# Fitting a minibinder to a Clostridium phosphate acyltransferase

The surface that the binder covers on this phosphate acyltransferase from Clostridium is made of helices, strands and their connecting loops, with hydrophobic side chains lying among charged ones. The binder is a 74-residue minibinder.

The target sequence, which may be a single domain of the enzyme: MDLMKSLWEKAKSDKKKIVLAEGEEERNIEGCSKILKNELAHMILIGNKEKINETAKKLNVSIDRAEIIDPQTSEKVSTNTKEFYELRKHKGVTMEKAEQIVKDPIYFATMMVKMKDADGLVSG

The starting design: QKFKSKHRFTVIIPPNGSGTKEILRGVVALLIQMREVDEEEEEEEVEEAVEEAEANLEVVEEDDDLITYKLTIN

The two are predicted to dock like this:
Amino acid sequence: MDLMKSLWEKAKSDKKKIVLAEGEEERNIEGCSKILKNELAHMILIGNKEKINETAKKLNVSIDRAEIIDPQTSEKVSTNTKEFYELRKHKGVTMEKAEQIVKDPIYFATMMVKMKDADGLVSG
Amino acid sequence: QKFKSKHRFTVIIPPNGSGTKEILRGVVALLIQMREVDEEEEEEEVEEAVEEAEANLEVVEEDDDLITYKLTIN
Repeated sequence: MDLMKSLWEKAKSDKKKIVLAEGEEERNIEGCSKILKNELAHMILIGNKEKINETAKKLNVSIDRAEIIDPQTSEKVSTNTKEFYELRKHKGVTMEKAEQIVKDPIYFATMMVKMKDADGLVSG
Repeated sequence: QKFKSKHRFTVIIPPNGSGTKEILRGVVALLIQMREVDEEEEEEEVEEAVEEAEANLEVVEEDDDLITYKLTIN
């Protein structure tokens, strides 16, 4: 049993909620499709829903089971902002700055993990 | 194509995320596989990269309850 197969077997036995912070990236959309097809995790893609779905169609892959969250408009922006502010106000971050920061896809995904909306994230 | 850059993945999990590290390693390994050009080399390169990344994981903590891991693929 090689390392890859061992990792996949463990993933299938305990599916986690994993956020891909660059959800609009083609390689991440392709990877997401294969992760879903192989039942390795529950997938969350951060980005614009229409752009993500258009890209998936161009690539001829399915991401129908993925949750897509737009960090600019999500209802989670408010709660992520408040929590980020509380965590960073001792470093001088204001509520207004916190909102700008959490709308960045990587910070949005980070706050989802912090708030326990997801089990982990991958960026890069 | 002719220039392979390092593949760097930032992985964030809570400190007590039971089993999440292993799942994320599997997800990252698949994402690396999606970037390969040759199927035979793809499998061997992915296994080597995952083993090397495990040896080179870096923890970058912030003031949060989160642990950040960086995976570097040569």

All structures here are computed, and every verdict on binding is a prediction drawn from the modelled interface, not a measurement. Each mutant is made from the best design so far and compared with it. Mutations are always in the binder.

## The first helix and the acidic turn

Q: What happens when Ile23, in the binder's first helix, changes to Ala?

A: Predicted affinity stays about the same, and the starting design is kept. Ala23 rests against target Lys16, but the starting design has no reliable placement on the target, so there are no earlier contacts to compare.

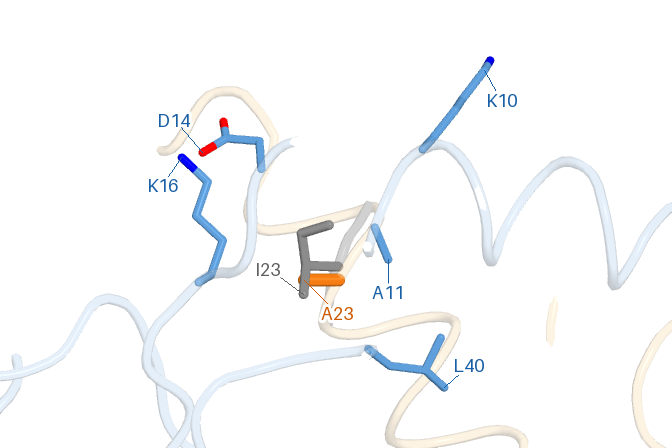
Ile23 to Ala, with the old side chain gray, the new one orange, and nearby target residues, including Ala11 and Lys16, blue. Here and below, any dashes link polar atoms that lie close in one sampled model; the description keeps to bonds found in a majority of the models.

Q: What about Asp63 to Glu in the second strand, with Asp65 to Gly in the turn after it?

A: Again predicted affinity hardly moves, and neither mutation is kept. Glu63 forms a salt bridge with target Lys91, and Gly65 grazes target Lys114. A plausible salt bridge in a model need not mean a better design.

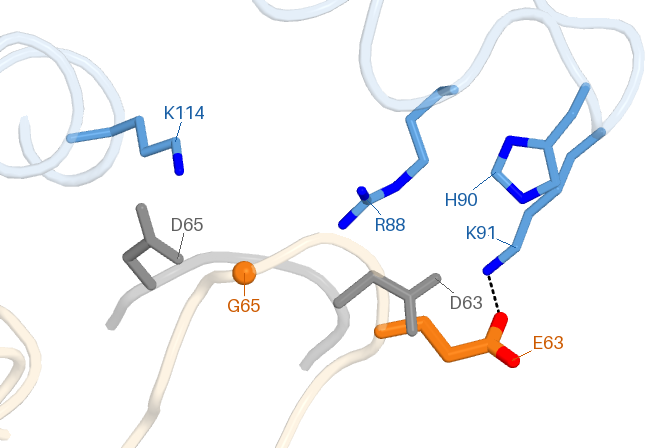
Asp63 to Glu and Asp65 to Gly, with target Arg88, Lys91 and Lys114.

Q: Does reversing a charge in the first helix, Arg25 to Glu, matter?

A: It leaves predicted affinity essentially unchanged and is dropped. Glu25 finds no lasting partner on the target, which may explain the indifference.

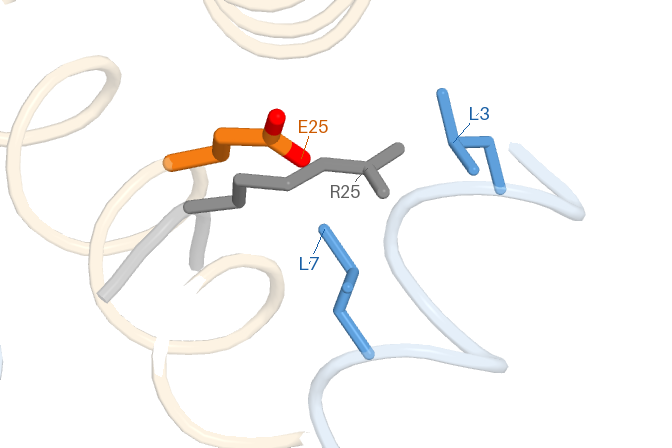
Arg25 to Glu, with target Leu3 and Leu7.

Q: How does the binder fare with Val28 to Asn in the first helix and Asp64 to Ser in the turn?

A: Predicted affinity decreases, so the starting design stays. Neither design settles convincingly on the target, and contacts cannot explain the difference.

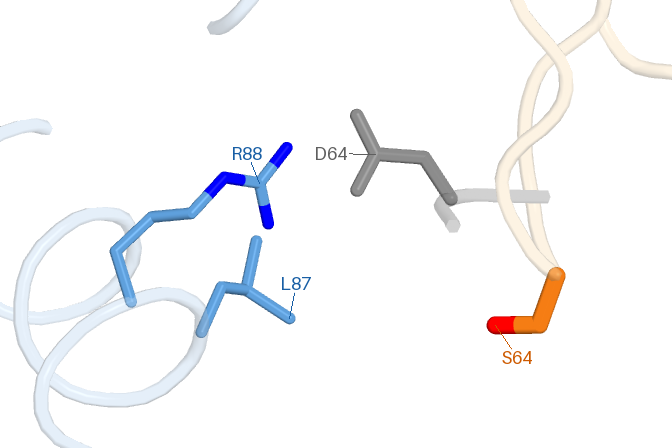
Asp64 to Ser, with target Leu87 and Arg88.

Q: What comes of enlarging two residues of the first helix, Gly26 to Ser and Ala29 to Val?

A: Predicted affinity is much the same, and the pair is set aside. Ser26 only brushes target Leu7 and Trp8, while Val29 leans on target Met4.

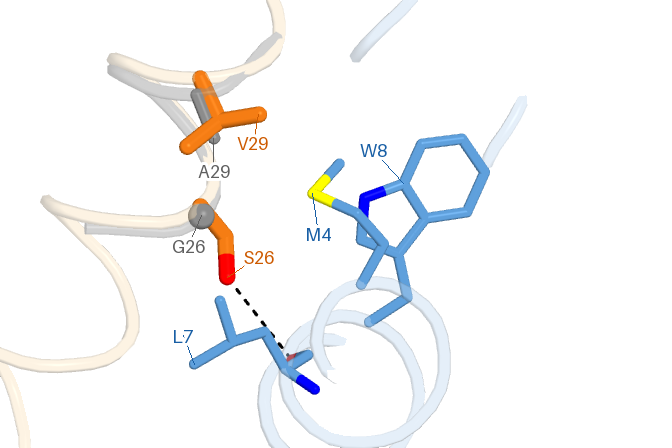
Gly26 to Ser and Ala29 to Val, with target Met4, Leu7 and Trp8.

Q: And Gly26 to Leu, together with His7 to Tyr in the first strand?

A: Predicted affinity increases, and this mutant becomes the best design so far. Where glycine offers no side chain, Leu26 nestles against target Leu7, Trp8 and Leu40, a hydrophobic patch that suits it. Tyr7 makes no consistent contact, so leucine is the likelier contributor, though neither mutation is tested alone.

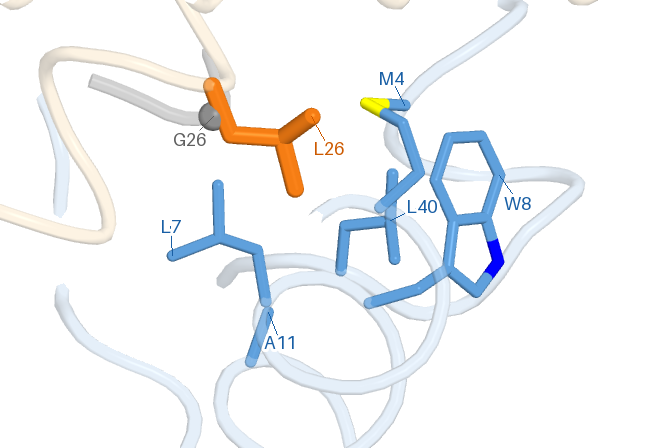
Gly26 to Leu, with target Leu7, Trp8 and Leu40.

## The strand pairing and the middle of the helix

Q: What does Ile12 to Tyr do in the first strand?

A: Predicted affinity is far lower, and Ile12 stays. The isoleucine lies against target Leu121, and their backbones hydrogen-bond as paired strands do. With tyrosine the binder has no dependable placement, perhaps because the bulky ring keeps the strands apart.

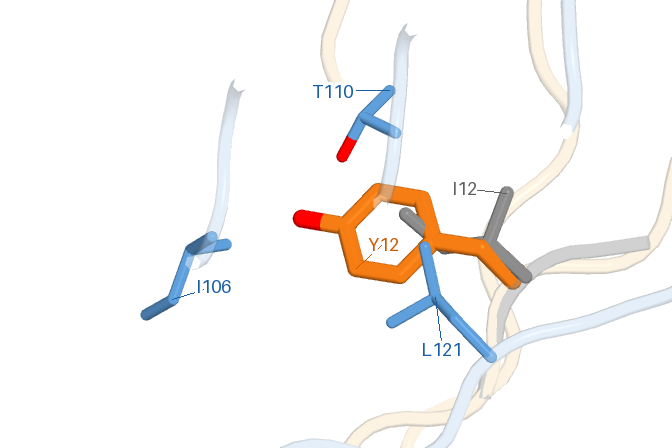
Ile12 to Tyr, with target Ile106, Thr110 and Leu121.

Q: Does the target distinguish between isomers, as in Leu30 to Ile in the first helix?

A: Predicted affinity holds level, so the mutation is not adopted. Leu30 contacts target Trp8 and Lys34, whereas Ile30 contacts target Gly31, Lys34 and Ile35, apparently an even trade.

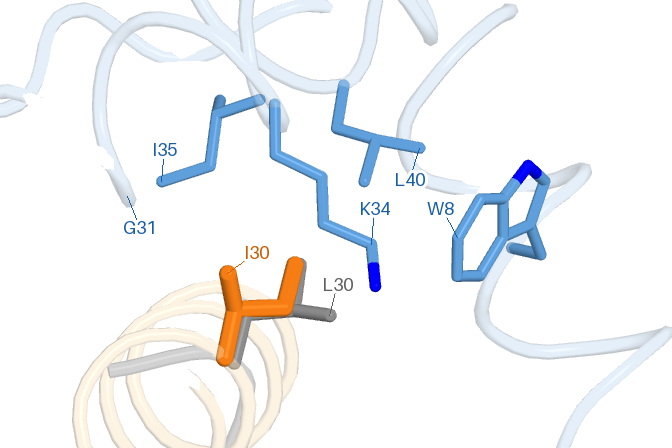
Leu30 to Ile, with target Trp8, Gly31, Lys34 and Ile35.

Q: What if Leu30 to Ile comes with Ser18 to Lys, in the loop before that helix?

A: Predicted affinity is higher, and both mutations are carried forward. Ile30 makes the same trade as before. Ser18 hydrogen-bonds to target Lys16 through the backbone, while Lys18 merely skims it. Elsewhere, binder Leu24 meets target Gly120, binder Leu31 meets target Asn28, and binder Glu43 forms a salt bridge with target Lys34, as binder Val46 and Val50 leave target Met4. Since Ile30 alone is neutral, Lys18 seems to matter, by itself or in combination, though its own contact does not show why.

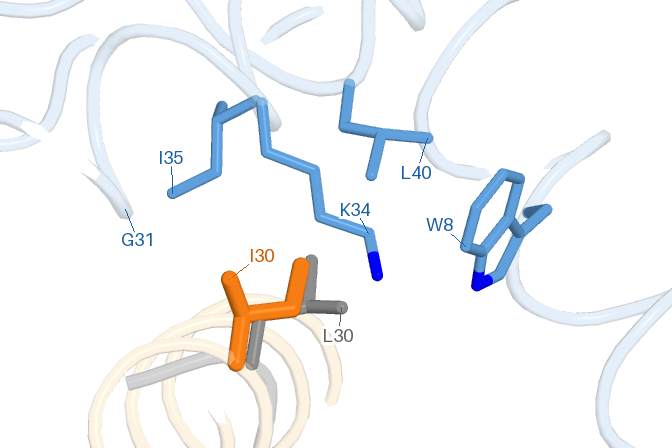
Leu30 to Ile, with target Gly31, Lys34, Ile35 and Leu40.

Q: What is the effect of Phe9 to Leu in the first strand?

A: Predicted affinity decreases sharply, so Phe9 remains. Its ring covers target Val122 and Gly124, while leucine reaches only Gly124. Despite some new contacts elsewhere, the salt bridges from binder Arg35 to target Glu25 and binder Glu43 to target Lys34 disappear. The broad ring may help seat the whole binder.

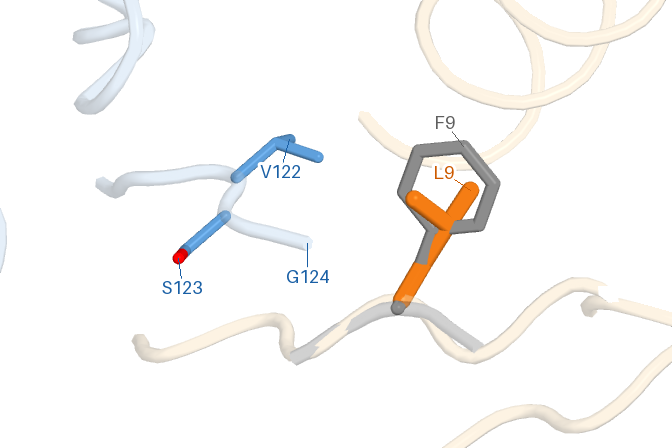
Phe9 to Leu, with target Val122, Ser123 and Gly124.

Q: How about Ile13 to Phe in the same strand, plus Gly19 to Val in the following loop?

A: This mutant has lower predicted affinity and is discarded. Ile13 makes glancing contact with target Asp119 and Gly120, and Phe13 does little more, also grazing target Val113. Val19 presses on target Lys16 more closely than glycine, but binder Ile23 loses that lysine and binder Glu43 loses its salt bridge. The added bulk may be displacing existing contacts.

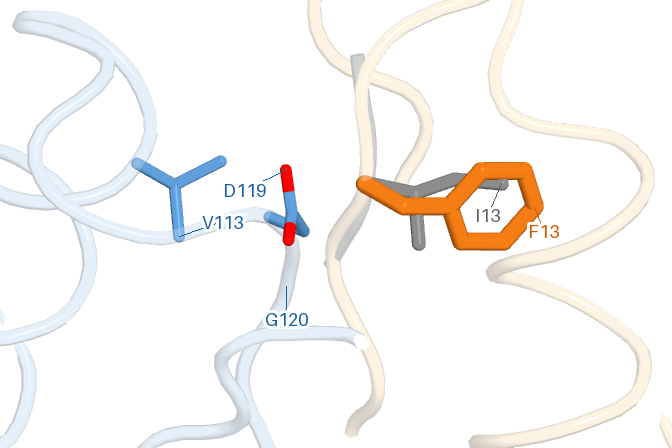
Ile13 to Phe, with target Val113, Asp119 and Gly120.

Q: What follows from Phe9 to Met, paired with Asp65 to Glu in the turn?

A: Predicted affinity is much lower, and neither is kept. Met9 only skims target Val122 through Gly124, where the ring sits snugly, and Glu65 fails to keep Asp65's salt bridge with target Lys114. Either loss could be responsible, although the Leu9 mutant already suggests that the ring is hard to replace.

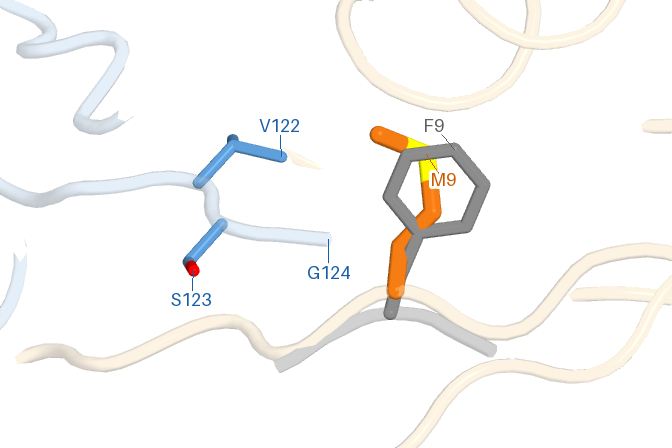
Phe9 to Met, with target Val122, Ser123 and Gly124.

## The helical face and its charged rim

Q: Consider Gln33 to Lys in the first helix, Glu43 to Asp in the second helix and Asp63 to Ser in the second strand. What results?

A: Predicted affinity decreases greatly, and all three are dropped. Gln33 hydrogen-bonds to target Lys34, Glu43 forms a salt bridge with that lysine, and Asp63 pairs with target Arg88. None of the replacements holds a contact. Together they make the binder less negative near basic target residues, a plausible cost that cannot be assigned to any one mutation.

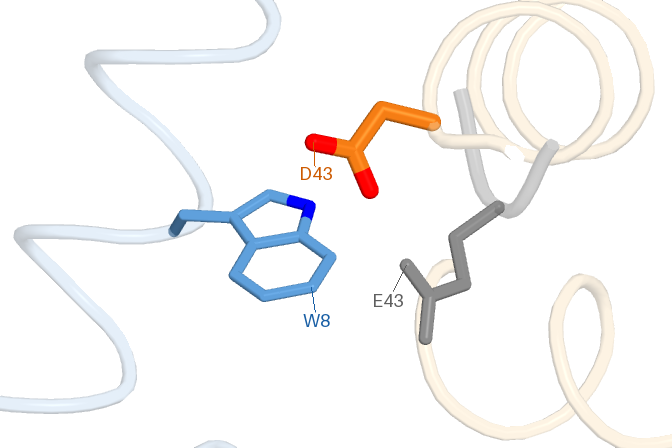
Glu43 to Asp, with target Trp8 and the old binder laid onto the new pose.

Q: What about Leu26 to Val in the first helix, with Asp64 to Glu in the turn?

A: Predicted affinity is lower, leaving the best design so far in place. Val26 still touches target Leu7 and Trp8, as leucine does. Glu64, however, gives up Asp64's contact with target Leu87, its salt bridge with target Arg88 and its backbone hydrogen bond to target Lys114. The contacts point toward the turn, but the shorter valine may also contribute.

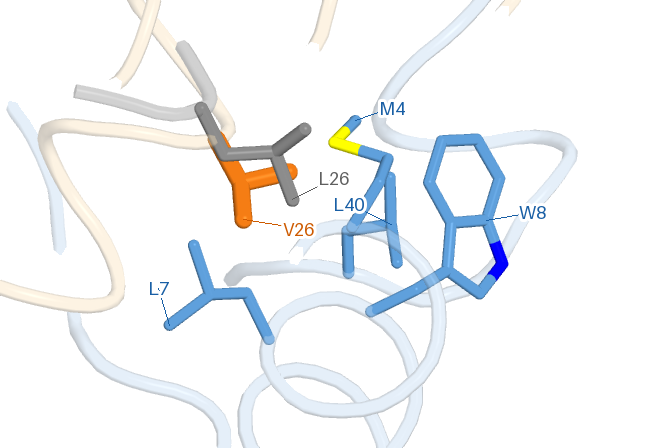
Leu26 to Val, with target Met4, Leu7, Trp8 and Leu40.

Q: How does a mutant fare with Ile13 to Leu in the first strand, Ile30 to Lys in the first helix and Val46 to Ile in the second?

A: Its predicted affinity is higher, making it the best design so far. Leu13 remains in light contact with the target, and position 46 has no stable partner before or after. Lys30 lies along target Gly31, Lys34 and Ile35, like the isoleucine, since lysine's hydrocarbon stem can pack too. Binder Ile23 and Val27 now reach target Ile18, and binder Met34 reaches target Lys34, although binder Leu26 leaves target Trp8 and binder Glu43 loses its salt bridge.

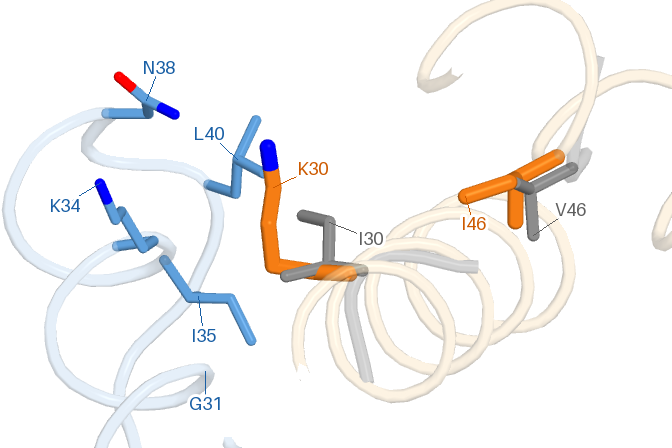
Ile30 to Lys and Val46 to Ile, with target Gly31, Lys34, Ile35 and Asn38.

Q: What happens if just one of those is reversed, Lys30 to Ile?

A: Predicted affinity decreases steeply, so Lys30 stays. This isolates the lysine as important in the present design. Both side chains touch the same target residues, so their own contacts do not explain the gap. With isoleucine, binder Val27 leaves target Ile18, binder Met34 leaves target Lys34, and binder Lys18 loses a backbone hydrogen bond to target Lys16. Lys30 may therefore let the helix sit better.

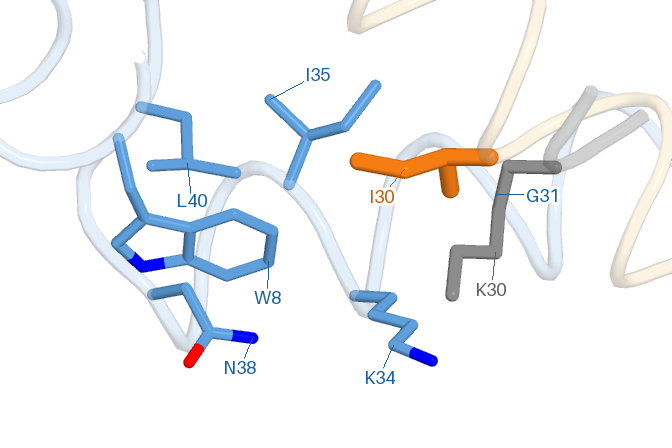
Lys30 to Ile, with target Gly31, Lys34, Ile35 and Asn38.

## Around the target's strands

Q: What do Phe9 to Gln and Leu13 to Ile in the first strand do alongside Thr20 to Val in the first helix?

A: They give far lower predicted affinity and are rejected. Beforehand, Phe9 covers target Val122 and Gly124, Thr20 rests on target Asp119, and Leu13 is only lightly engaged. Afterward the binder cannot be placed with confidence. Losing the ring is a likely cause, given the other mutants at position 9, but it is not isolated here.

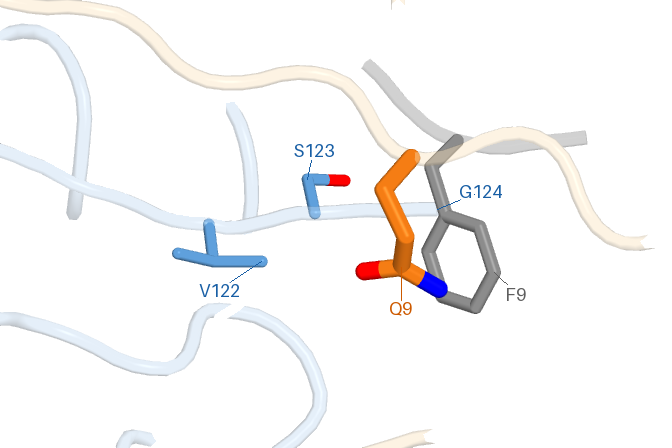
Phe9 to Gln, with target Val122, Ser123 and Gly124.

Q: And Leu31 to Phe in the first helix, with Asp65 to Gln in the turn?

A: A large decrease in predicted affinity rules this pair out. Leu31 sits against target Leu20, whereas Phe31 meets target Val122. Neutral Gln65 offers target Lys114 a hydrogen bond in place of a salt bridge. The binder also shifts, losing contacts at target Lys16, Ile18 and Asp119. The larger ring, the lost charge or both may unseat it.

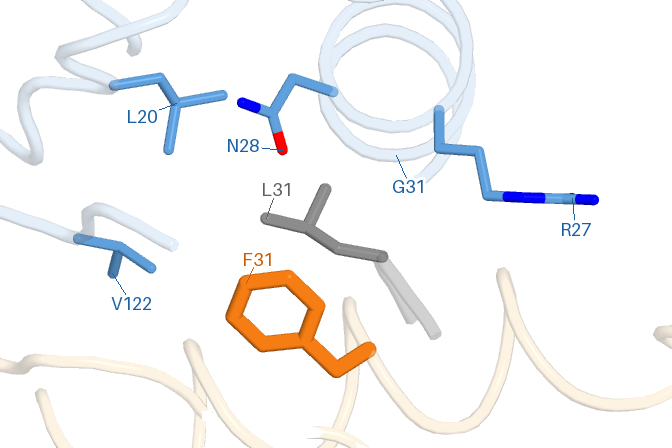
Leu31 to Phe, with target Leu20, Asn28 and Val122.

Q: What does Ile12 to Thr do in the first strand?

A: Predicted affinity increases, and the mutation is kept. Thr12 preserves both the backbone pairing and the packing with target Leu121. Elsewhere, binder Leu26 regains target Leu7 and Trp8 and binder Glu43 meets that tryptophan, while binder Arg35 loses a hydrogen bond to the backbone of target Gly124. Threonine is branched and strand-favoring like isoleucine, but smaller. Taken with the tyrosine result, this suggests that a compact side chain fits here more easily.

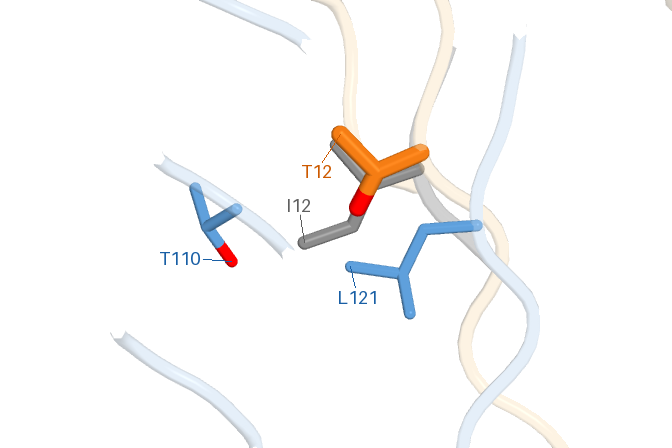
Ile12 to Thr, with target Thr110 and Leu121.

## The whole interface

The Thr12 mutant is the best design overall, with a confidently modelled interface and far higher predicted affinity than the start. It carries His7 to Tyr, Ile12 to Thr, Ile13 to Leu, Ser18 to Lys, Gly26 to Leu, Leu30 to Lys and Val46 to Ile.

Its sequence: QKFKSKYRFTVTLPPNGKGTKEILRLVVAKLIQMREVDEEEEEEEIEEAVEEAEANLEVVEEDDDLITYKLTIN

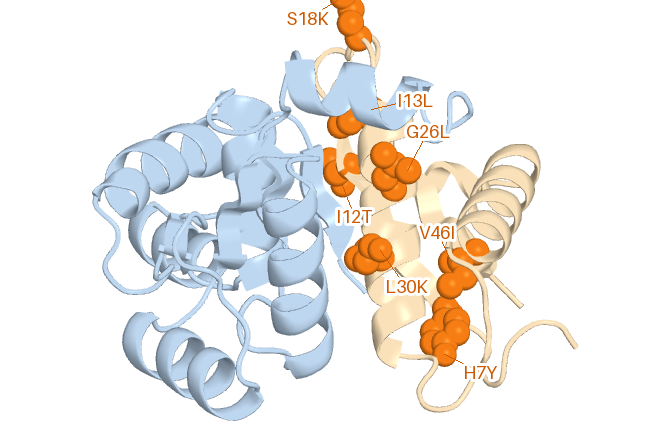
The final complex, with the target pale blue, the binder pale orange and side chains that differ from the start as orange spheres.

The predictions favor a binder that pairs a strand with the target and lays a helix beside it. On the strand, binder positions 10 and 12 make backbone hydrogen bonds with target Ser123 and Leu121. Position 12 does best with a compact, branched threonine, and position 9 with a phenylalanine over target Val122 and Gly124.

Along the helix, the models favor hydrophobic side chains: Leu26 against target Leu7 and Trp8, Ile23, Leu24 and Val27 around target Ile18, and Leu31 against target Leu20. Lysine is preferred to isoleucine at binder position 30. At the rim, the favored design matches charges, with binder Asp63 and Asp65 facing target Lys114 and binder Arg35 facing target Glu25.

The predictions argue most directly against replacing binder Phe9 or putting a bulky ring at position 12. With less certainty, because those mutations come in groups, they also discourage aromatic rings at positions 13 and 31, and lengthening or neutralizing the aspartates of the turn once they engage the target.